# Mutations in an antibody Fv modelled against NrdH-redoxin

The target was NrdH-redoxin from Sporosarcina: MHVMFYTKPGCLLCEETELMMQLLQEDYSLTWTNVNIEEDDTIHEKFMFNIPVIEKDGEVLLSGNFSVDDLVSVLKSNV

Starting Fv, with heavy (HC) and light (LC) chains each numbered sequentially: VH: EVQLVQSGPEVKKPGASIKVSCRASGYTFTDYYITWVRQAPGQGLEWMGWIRPKSGSTNSAQKFQGRVTMTTDTSTSTAYMEVRSLRSDDTAVYYCARLTGSYYYDDPREYWGQGTLVTVSS VL: DIVMTQSPLSLPVTLGQPASISCRSSRGSIAIVGNLNVNWFQQRPGQSPRRLIHNISNRDSGVPDRFSGSGSRTDFTLKISRVEAEDVGVYYCMQADEPPLTFGQGTKVEIK

Structure prediction before any mutation:
Amino acid sequence: MHVMFYTKPGCLLCEETELMMQLLQEDYSLTWTNVNIEEDDTIHEKFMFNIPVIEKDGEVLLSGNFSVDDLVSVLKSNV
Amino acid sequence: EVQLVQSGPEVKKPGASIKVSCRASGYTFTDYYITWVRQAPGQGLEWMGWIRPKSGSTNSAQKFQGRVTMTTDTSTSTAYMEVRSLRSDDTAVYYCARLTGSYYYDDPREYWGQGTLVTVSS
Amino acid sequence: DIVMTQSPLSLPVTLGQPASISCRSSRGSIAIVGNLNVNWFQQRPGQSPRRLIHNISNRDSGVPDRFSGSGSRTDFTLKISRVEAEDVGVYYCMQADEPPLTFGQGTKVEIK
């Protein structure tokens, strides 16, 4: 399963989310592309209030402050 | 300390234009959007749009598209908002603000200018 | 556009008593799992707005702990546990999930 992971440098919640993803990586065969939202005005405007954002195939799965259980729920639904 | 200082009040006739300035200090101006919000007398708050000073990219509410221009001068850390073809229902206090998403910025605090009263009357 | 609807629009309160303001959005977040990013603002008479709460429940720096926010999906609440005289003003909810950013109509809090 591959997702887009929208973040920025210095976002503490984004760092916590990446740690969650790393811990779940092997169990769910999870891979991701890191996207620094500061580098594109359209992406920045879309997500700047709501990072971290996890998106798959153009659909936002998770945004903002979510738990490991929320992340697991989404990964189970998409495996 | 962060401050947003706006230009003084103005009286305009219908059909004129107004350009409100917002001078920022106390932070790196290009790191934060400047948002424009207006409030007609006795009414609620209305988002007009925002500008990213780093790039000059803007977004404005559909009702203002075609009449509103937002710009910045990064050398003076100043944002500008111009409304053209003024009508009497454009009478309002116009605010600039540094609005934030709490998870995005090192300093998530938000700041508002003091407001600029623009009166449009014949 | 996301419409934010506040209730009540006028809220007379007694000093020292609780107050509660409701805000309902016309839709939720576009995320499958996630909540609409809702902020609360206070505007005292003759002053600029001031944010009290960001992202539903997070108090801004310097905001007294008598203010709290809660909610999920499309229903959000601002509570003042014990109203003080300085709390007189108009309170607005705002969604910051997507442009155009939209405010509720405002709730005028007065001491009765």

All structures and effects described here were computed predictions, and binding was never measured.

## HC Lys33, Phe50 and Asn52

With lysine in place of HC Tyr33, phenylalanine in place of HC Trp50 and asparagine in place of HC Arg52, predicted affinity decreased sharply. In the parent sequence, the tyrosine and tryptophan hydrogen-bonded to target His44 and Glu45, respectively, and the arginine formed a salt bridge with target Asp41. The mutant could not be placed reliably on the target, perhaps because three links to one helix were altered at once.

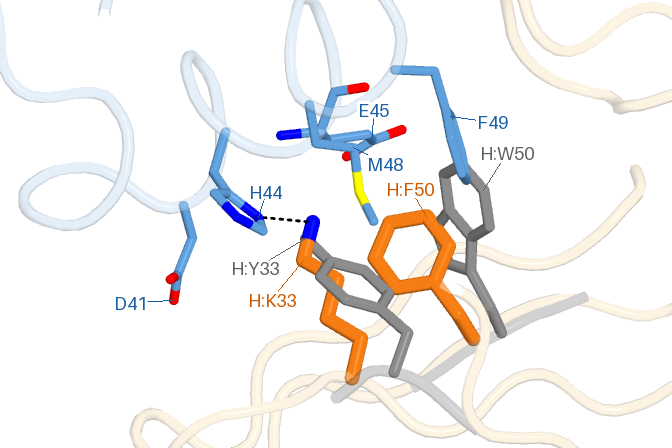
Lysine in place of HC Tyr33 and phenylalanine in place of HC Trp50 (old side chains gray, new orange), with target His44, Glu45 and Met48 (blue). Each close-up shows one of several predicted models, with close polar atoms joined by dashes; the description keeps to bonds found in a majority of the models.

## LC His31

Histidine in place of LC Ala31 was predicted to diminish binding. The alanine rested against Leu62 in a target strand, whereas the histidine contacted target Val60 and hydrogen-bonded to target Ser63. A small side chain may have fitted this strand better, despite the new bond.

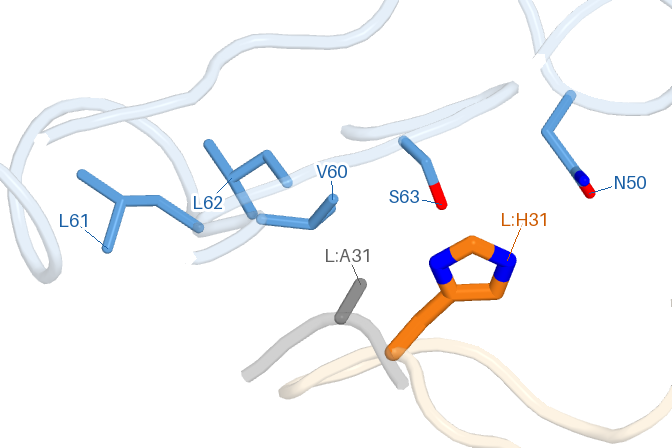
Histidine in place of LC Ala31, with target Val60, Leu62 and Ser63.

## HC Lys33, Gln52 and Asn104

Lysine in place of HC Tyr33, glutamine in place of HC Arg52 and asparagine in place of HC Tyr104 made the modelled interface deteriorate severely. HC Tyr104 had lain against target Lys8, Ile37, His44 and Ile51, a span that asparagine was probably too short to cover. The charge paired with target Asp41 was also removed, and no dependable binding mode emerged.

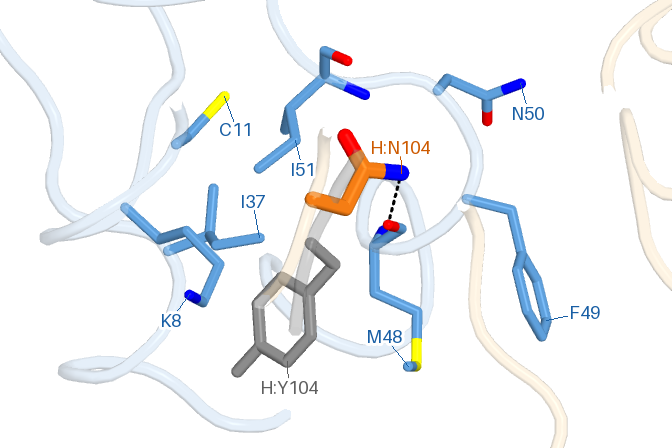
Asparagine in place of HC Tyr104, with target Lys8, Ile37 and Ile51.

## HC Asn58 with LC Lys33 and His97

Asparagine in place of HC Thr58, lysine in place of LC Val33 and histidine in place of LC Asp97 left predicted affinity essentially unchanged. HC Thr58 had only grazed the target. LC Lys33 gave up contact with target Val74 but kept the backbone bond to target Leu61, and LC His97 kept the one to target Asn50 while adding another hydrogen bond. Reliance on the main chain may explain this tolerance. The parent sequence was retained.

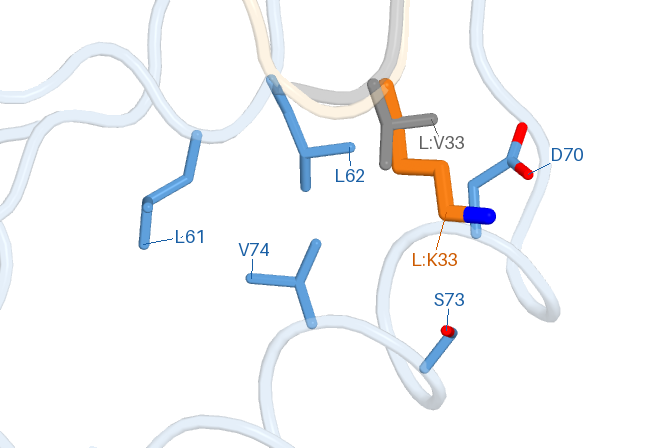
Lysine in place of LC Val33, with target Leu61, Leu62, Asp70 and Val74.

## LC Tyr101

With tyrosine in place of LC Leu101, the modelled interface deteriorated. Both side chains lay against target Phe49, and HC Tyr104 gained contact with target Met48, so the contacts did not explain the decline.

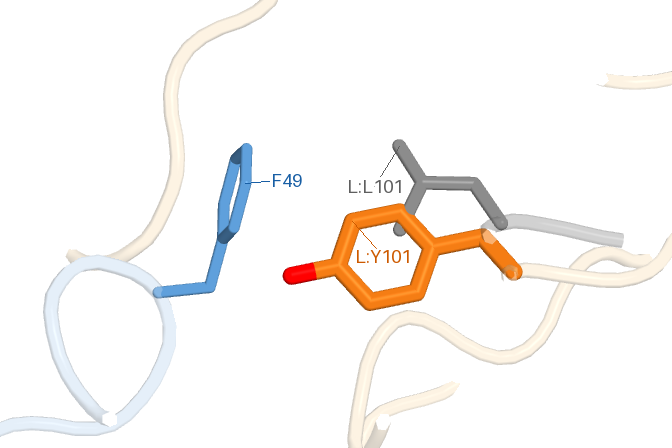
Tyrosine in place of LC Leu101, with target Phe49.

## HC Asp101

Aspartate in place of HC Gly101 was predicted to boost binding, and this mutant became the parent sequence. The glycine scarcely reached target Phe49, whereas the aspartate packed against it. Elsewhere, LC Ala31 reached target Val60, and LC Val33 exchanged its contact with target Val74 for a backbone bond to target Ser63. No salt bridge appeared, so the benefit may have come from added packing or a less flexible loop.

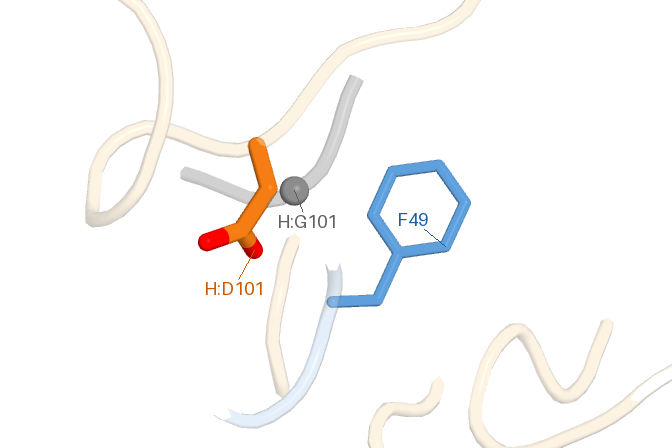
Aspartate in place of HC Gly101, with target Phe49.

## HC Ser52 and Arg99 with LC Asn34

The mutant with serine in place of HC Arg52, arginine in place of HC Leu99 and asparagine in place of LC Gly34 showed a large decrease in predicted affinity. Its position on the target was uncertain. Serine could not reproduce the salt bridge to target Asp41, which was one plausible cause. The leucine and glycine had only brushed target Phe49 and Ser63, respectively, although their larger replacements may also have interfered.

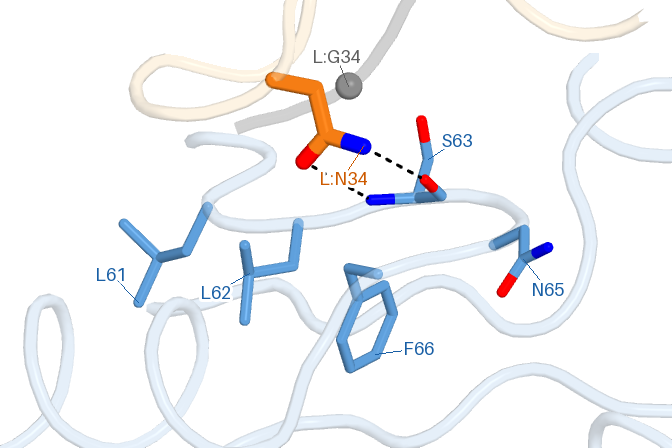
Asparagine in place of LC Gly34, with target Leu62, Ser63 and Asn65.

## HC Val33 and Met99 with LC Thr96

Valine in place of HC Tyr33, methionine in place of HC Leu99 and threonine in place of LC Ala96 were predicted to diminish binding greatly. The methionine and threonine both touched target Phe49, but the valine held only target Met48 and no longer reached target His44. HC Tyr104 lost its bond to target Lys8 as its neighbours formed backbone bonds to target Gly10 and Leu12. The missing aromatic ring and this apparent loop shift may both have contributed.

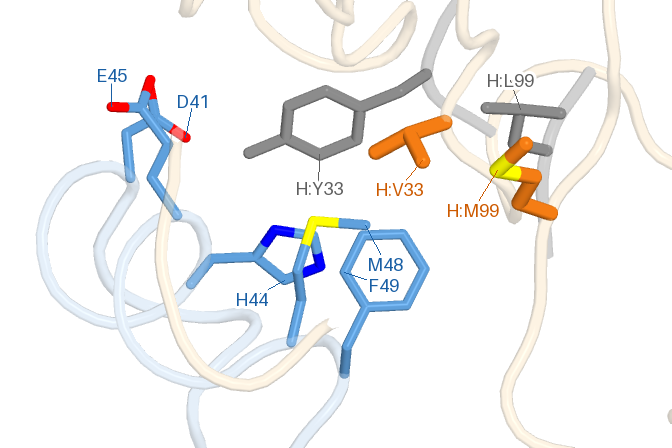
Valine in place of HC Tyr33 and methionine in place of HC Leu99, with target His44, Met48 and Phe49.

## HC Arg33 and Trp104 with LC Ala29

With arginine in place of HC Tyr33, tryptophan in place of HC Tyr104 and alanine in place of LC Ser29, the modelled interface deteriorated drastically. Both tyrosines had hydrogen-bonded to target His44 and touched target Met48, while the serine was peripheral. The HC mutations were thus the likelier cause, but there was no reliable complex to inspect.

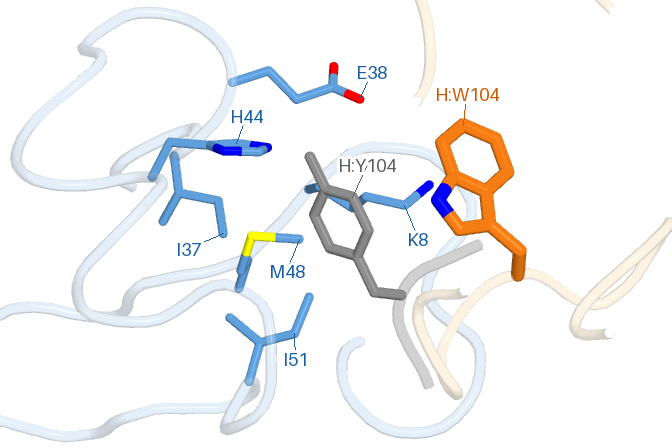
Tryptophan in place of HC Tyr104, superimposed on the parent pose, with target Lys8, His44 and Met48.

## LC Ile37

Isoleucine in place of LC Asn37 decreased predicted affinity. The asparagine had hydrogen-bonded to the backbone of target Phe49, whereas isoleucine offered that residue only nonpolar contact. This suggested that the target main chain there was better served by a polar partner.

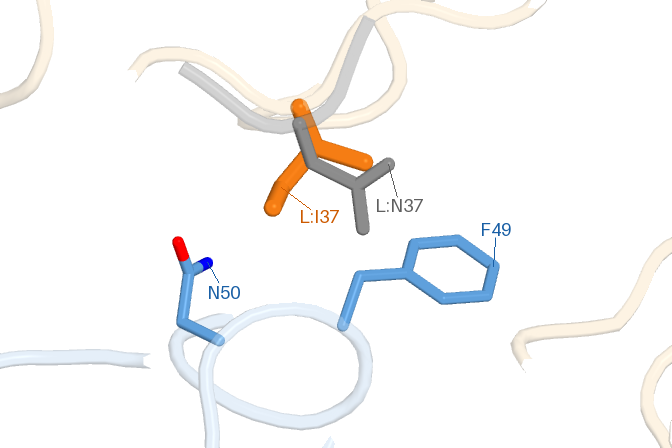
Isoleucine in place of LC Asn37, with target Phe49 and Asn50.

## HC Thr57, Trp59 and Phe103

Combining threonine in place of HC Ser57, tryptophan in place of HC Asn59 and phenylalanine in place of HC Tyr103 was predicted to diminish binding severely. The original residues had contacted target Asp41, Glu45 and Leu13, respectively, and the mutant had no well-defined placement. The tryptophan was the least conservative mutation, replacing a small amide bonded to target Glu45 with a bulky ring, but its effect was not isolated.

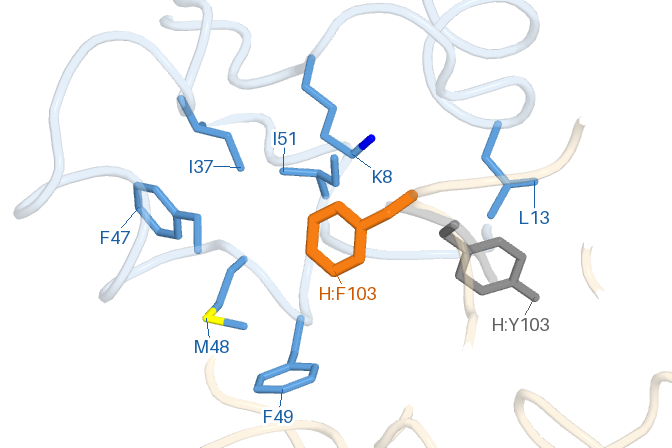
Phenylalanine in place of HC Tyr103, with target Lys8, Leu13 and Phe49.

## HC Asn101 with LC Tyr31 and Glu97

For asparagine in place of HC Asp101, tyrosine in place of LC Ala31 and glutamate in place of LC Asp97, predicted affinity decreased. The asparagine still met target Phe49, but the glutamate lost the hydrogen bond to target Asn50. Although the tyrosine touched more of the target than alanine had, neighbouring LC Ile32 lost its backbone bond to target Val60. As with histidine, bulk at LC position 31 may have suited the strand poorly.

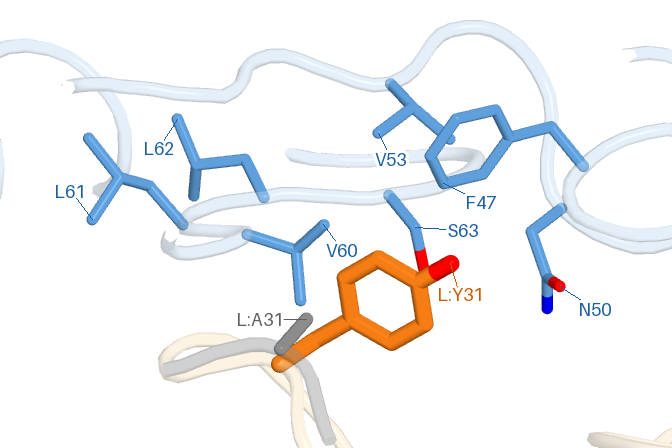
Tyrosine in place of LC Ala31, with target Asn50, Val53, Val60 and Leu62.

## HC Leu52, Asn104 and Ser105

Leucine in place of HC Arg52, asparagine in place of HC Tyr104 and serine in place of HC Tyr105 caused a major deterioration of the modelled interface. No trustworthy arrangement of the complex was found. HC Tyr105 had made only glancing contact with target Met48, so losing the arginine's salt bridge and the broad packing of HC Tyr104 probably mattered more.

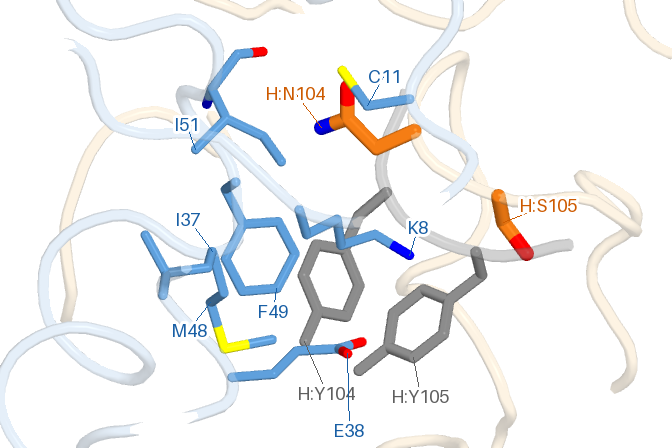
Asparagine in place of HC Tyr104 and serine in place of HC Tyr105, with target Lys8, Met48 and Ile51.

## HC Tyr57 and Tyr106 with LC Met96

With tyrosine in place of HC Ser57, tyrosine in place of HC Asp106 and methionine in place of LC Ala96, predicted affinity increased, and all three entered the parent sequence. The serine had touched only target Asp41, whereas the longer HC Tyr57 also lay against target Glu45, one helical turn away, and hydrogen-bonded to it. LC Met96 maintained contact with target Phe49, and neither residue at HC position 106 engaged the target consistently.

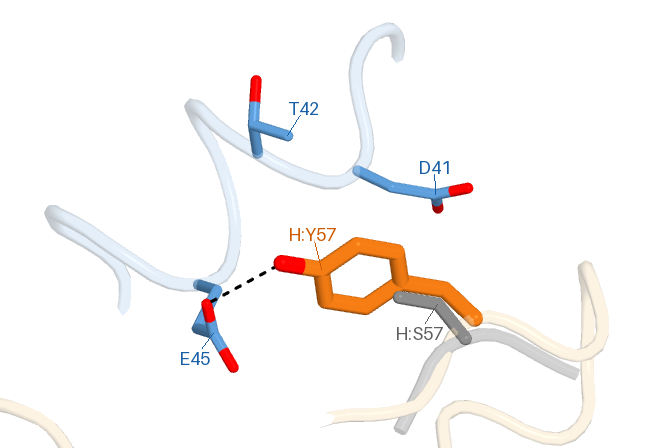
Tyrosine in place of HC Ser57, with target Asp41, Thr42 and Glu45.

## HC Phe33 and Lys103 with LC Gly97

Phenylalanine in place of HC Tyr33, lysine in place of HC Tyr103 and glycine in place of LC Asp97 had little effect on predicted binding and were not carried forward. The phenylalanine lost the hydrogen bond to target His44 but still covered that residue and target Met48, suggesting that the ring mattered more than the hydroxyl. The lysine preserved contact with target Leu13, and the glycine kept only the backbone bond to target Asn50.

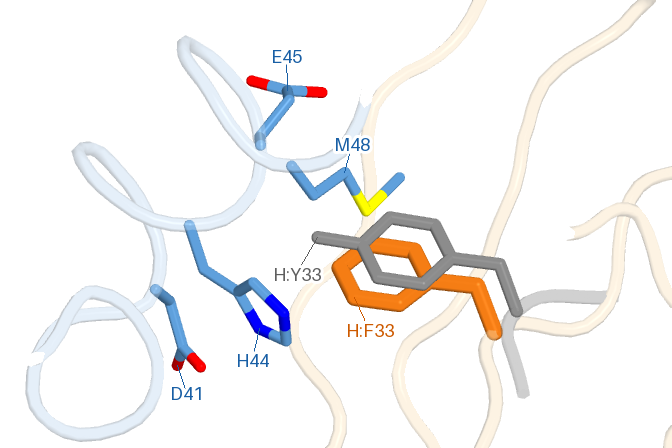
Phenylalanine in place of HC Tyr33, with target His44 and Met48.

## HC Ser57

Restoring serine in place of HC Tyr57 was predicted to diminish binding substantially. Serine still touched target Asp41 but lost both packing and hydrogen bonding with target Glu45. Farther away, LC Val33 and LC Asp97 each lost a hydrogen bond, to target Ser63 and Asn50, respectively. This reversion isolated the tyrosine as an important contributor, probably because it could reach along the acidic helix.

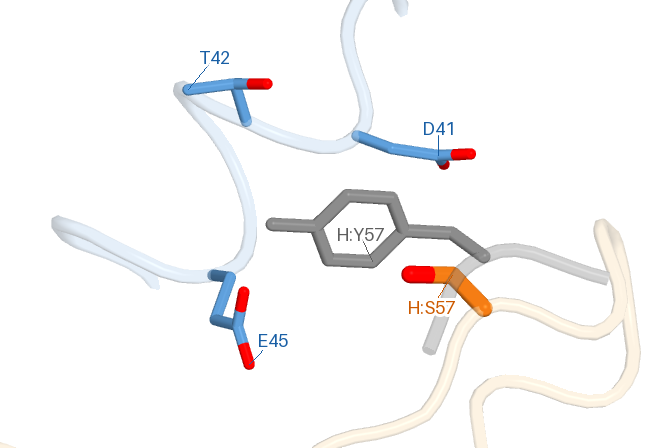
Serine in place of HC Tyr57, with target Asp41, Thr42 and Glu45.

## HC Trp33 with LC Phe30 and Ser97

With tryptophan in place of HC Tyr33, phenylalanine in place of LC Ile30 and serine in place of LC Asp97, the modelled interface improved, giving a new parent sequence. The tryptophan kept the hydrogen bond to target His44 and extended its packing to target Glu45. The phenylalanine retained target Val60 and added target Phe47 and Asn50, while the serine preserved the bonding to target Asn50. HC Arg52 and HC Tyr103 gained hydrogen bonds to target His44 and Asn65, respectively, although LC Ile32 lost its backbone bond to target Leu61. The larger aromatic surfaces plausibly helped, but neither was tested alone.

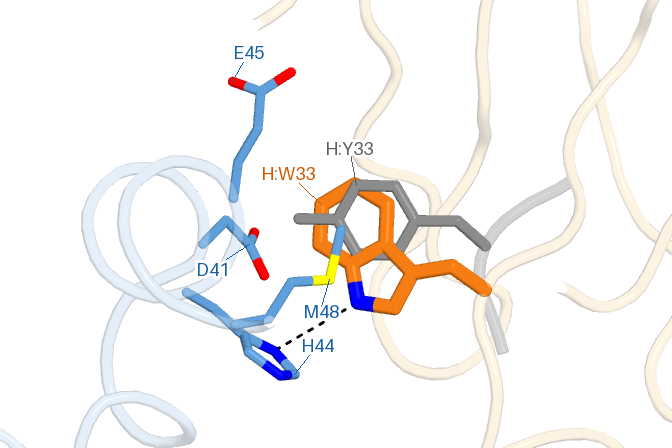
Tryptophan in place of HC Tyr33, with target His44, Glu45 and Met48.

## HC Ile59 and Phe104 with LC Asn32

Isoleucine in place of HC Asn59, phenylalanine in place of HC Tyr104 and asparagine in place of LC Ile32 decreased predicted affinity steeply. The isoleucine touched target Glu45 but could not hydrogen-bond to it. In this parent sequence, HC Tyr104 lay against target Cys11, Phe49 and Ile51 and bonded to target Lys8 and the target Ile51 backbone, whereas phenylalanine merely touched the lysine. A new bond from LC Asn32 to target Glu59 apparently did not offset these losses.

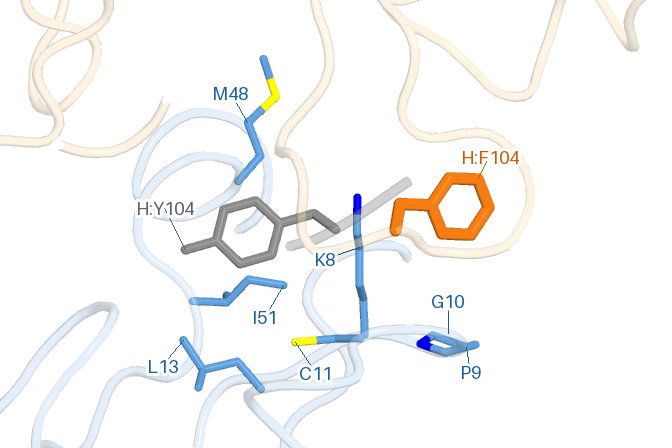
Phenylalanine in place of HC Tyr104, with target Lys8, Cys11 and Ile51.

## HC Trp33, Tyr57, Asp101 and Tyr106 with LC Phe30, Met96 and Ser97

The best design carried these seven mutations, had a confidently modelled interface and was predicted to bind far better than the starting Fv: VH: EVQLVQSGPEVKKPGASIKVSCRASGYTFTDYWITWVRQAPGQGLEWMGWIRPKSGYTNSAQKFQGRVTMTTDTSTSTAYMEVRSLRSDDTAVYYCARLTDSYYYYDPREYWGQGTLVTVSS VL: DIVMTQSPLSLPVTLGQPASISCRSSRGSFAIVGNLNVNWFQQRPGQSPRRLIHNISNRDSGVPDRFSGSGSRTDFTLKISRVEAEDVGVYYCMQMSEPPLTFGQGTKVEIK

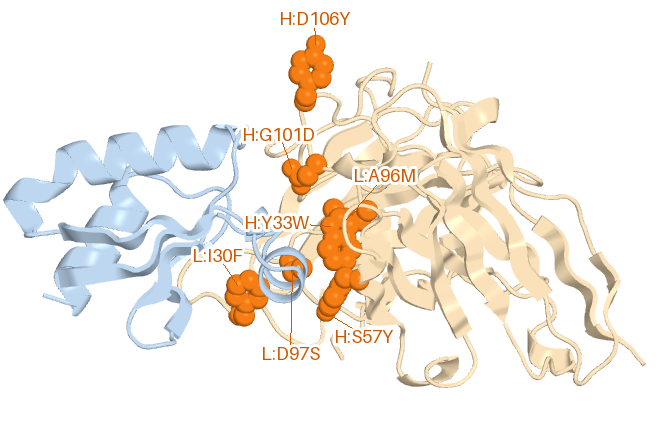
The whole final complex, with the target pale blue, the Fv pale orange and side chains that differ from the start as orange spheres.

Against the target helix bearing Asp41, His44 and Glu45, the predictions favored aromatic side chains and hydrogen-bond donors. The clearest evidence was for HC Tyr57. Combined mutations also supported an aromatic ring at HC position 33 and retention of HC Trp50, HC Asn59 and the positively charged HC Arg52. Around target Phe49, the preferred residues were aspartate over glycine at HC position 101, leucine over tyrosine at LC position 101, and a backbone-binding asparagine at LC position 37. Along the target strand from Glu59 to Ser63, the models favored a small LC Ala31 and main-chain pairing through LC positions 32 and 33, with room for phenylalanine at LC position 30. LC position 97 accepted varied side chains in mutants that kept a hydrogen bond to target Asn50.

The predictions argued against bulk at LC position 31 and against exchanging LC Asn37 for a nonpolar residue. Every mutant that replaced HC Arg52, HC Asn59 or HC Tyr104, or removed the ring at HC position 33, also showed a large decrease in predicted affinity, although each carried other mutations as well.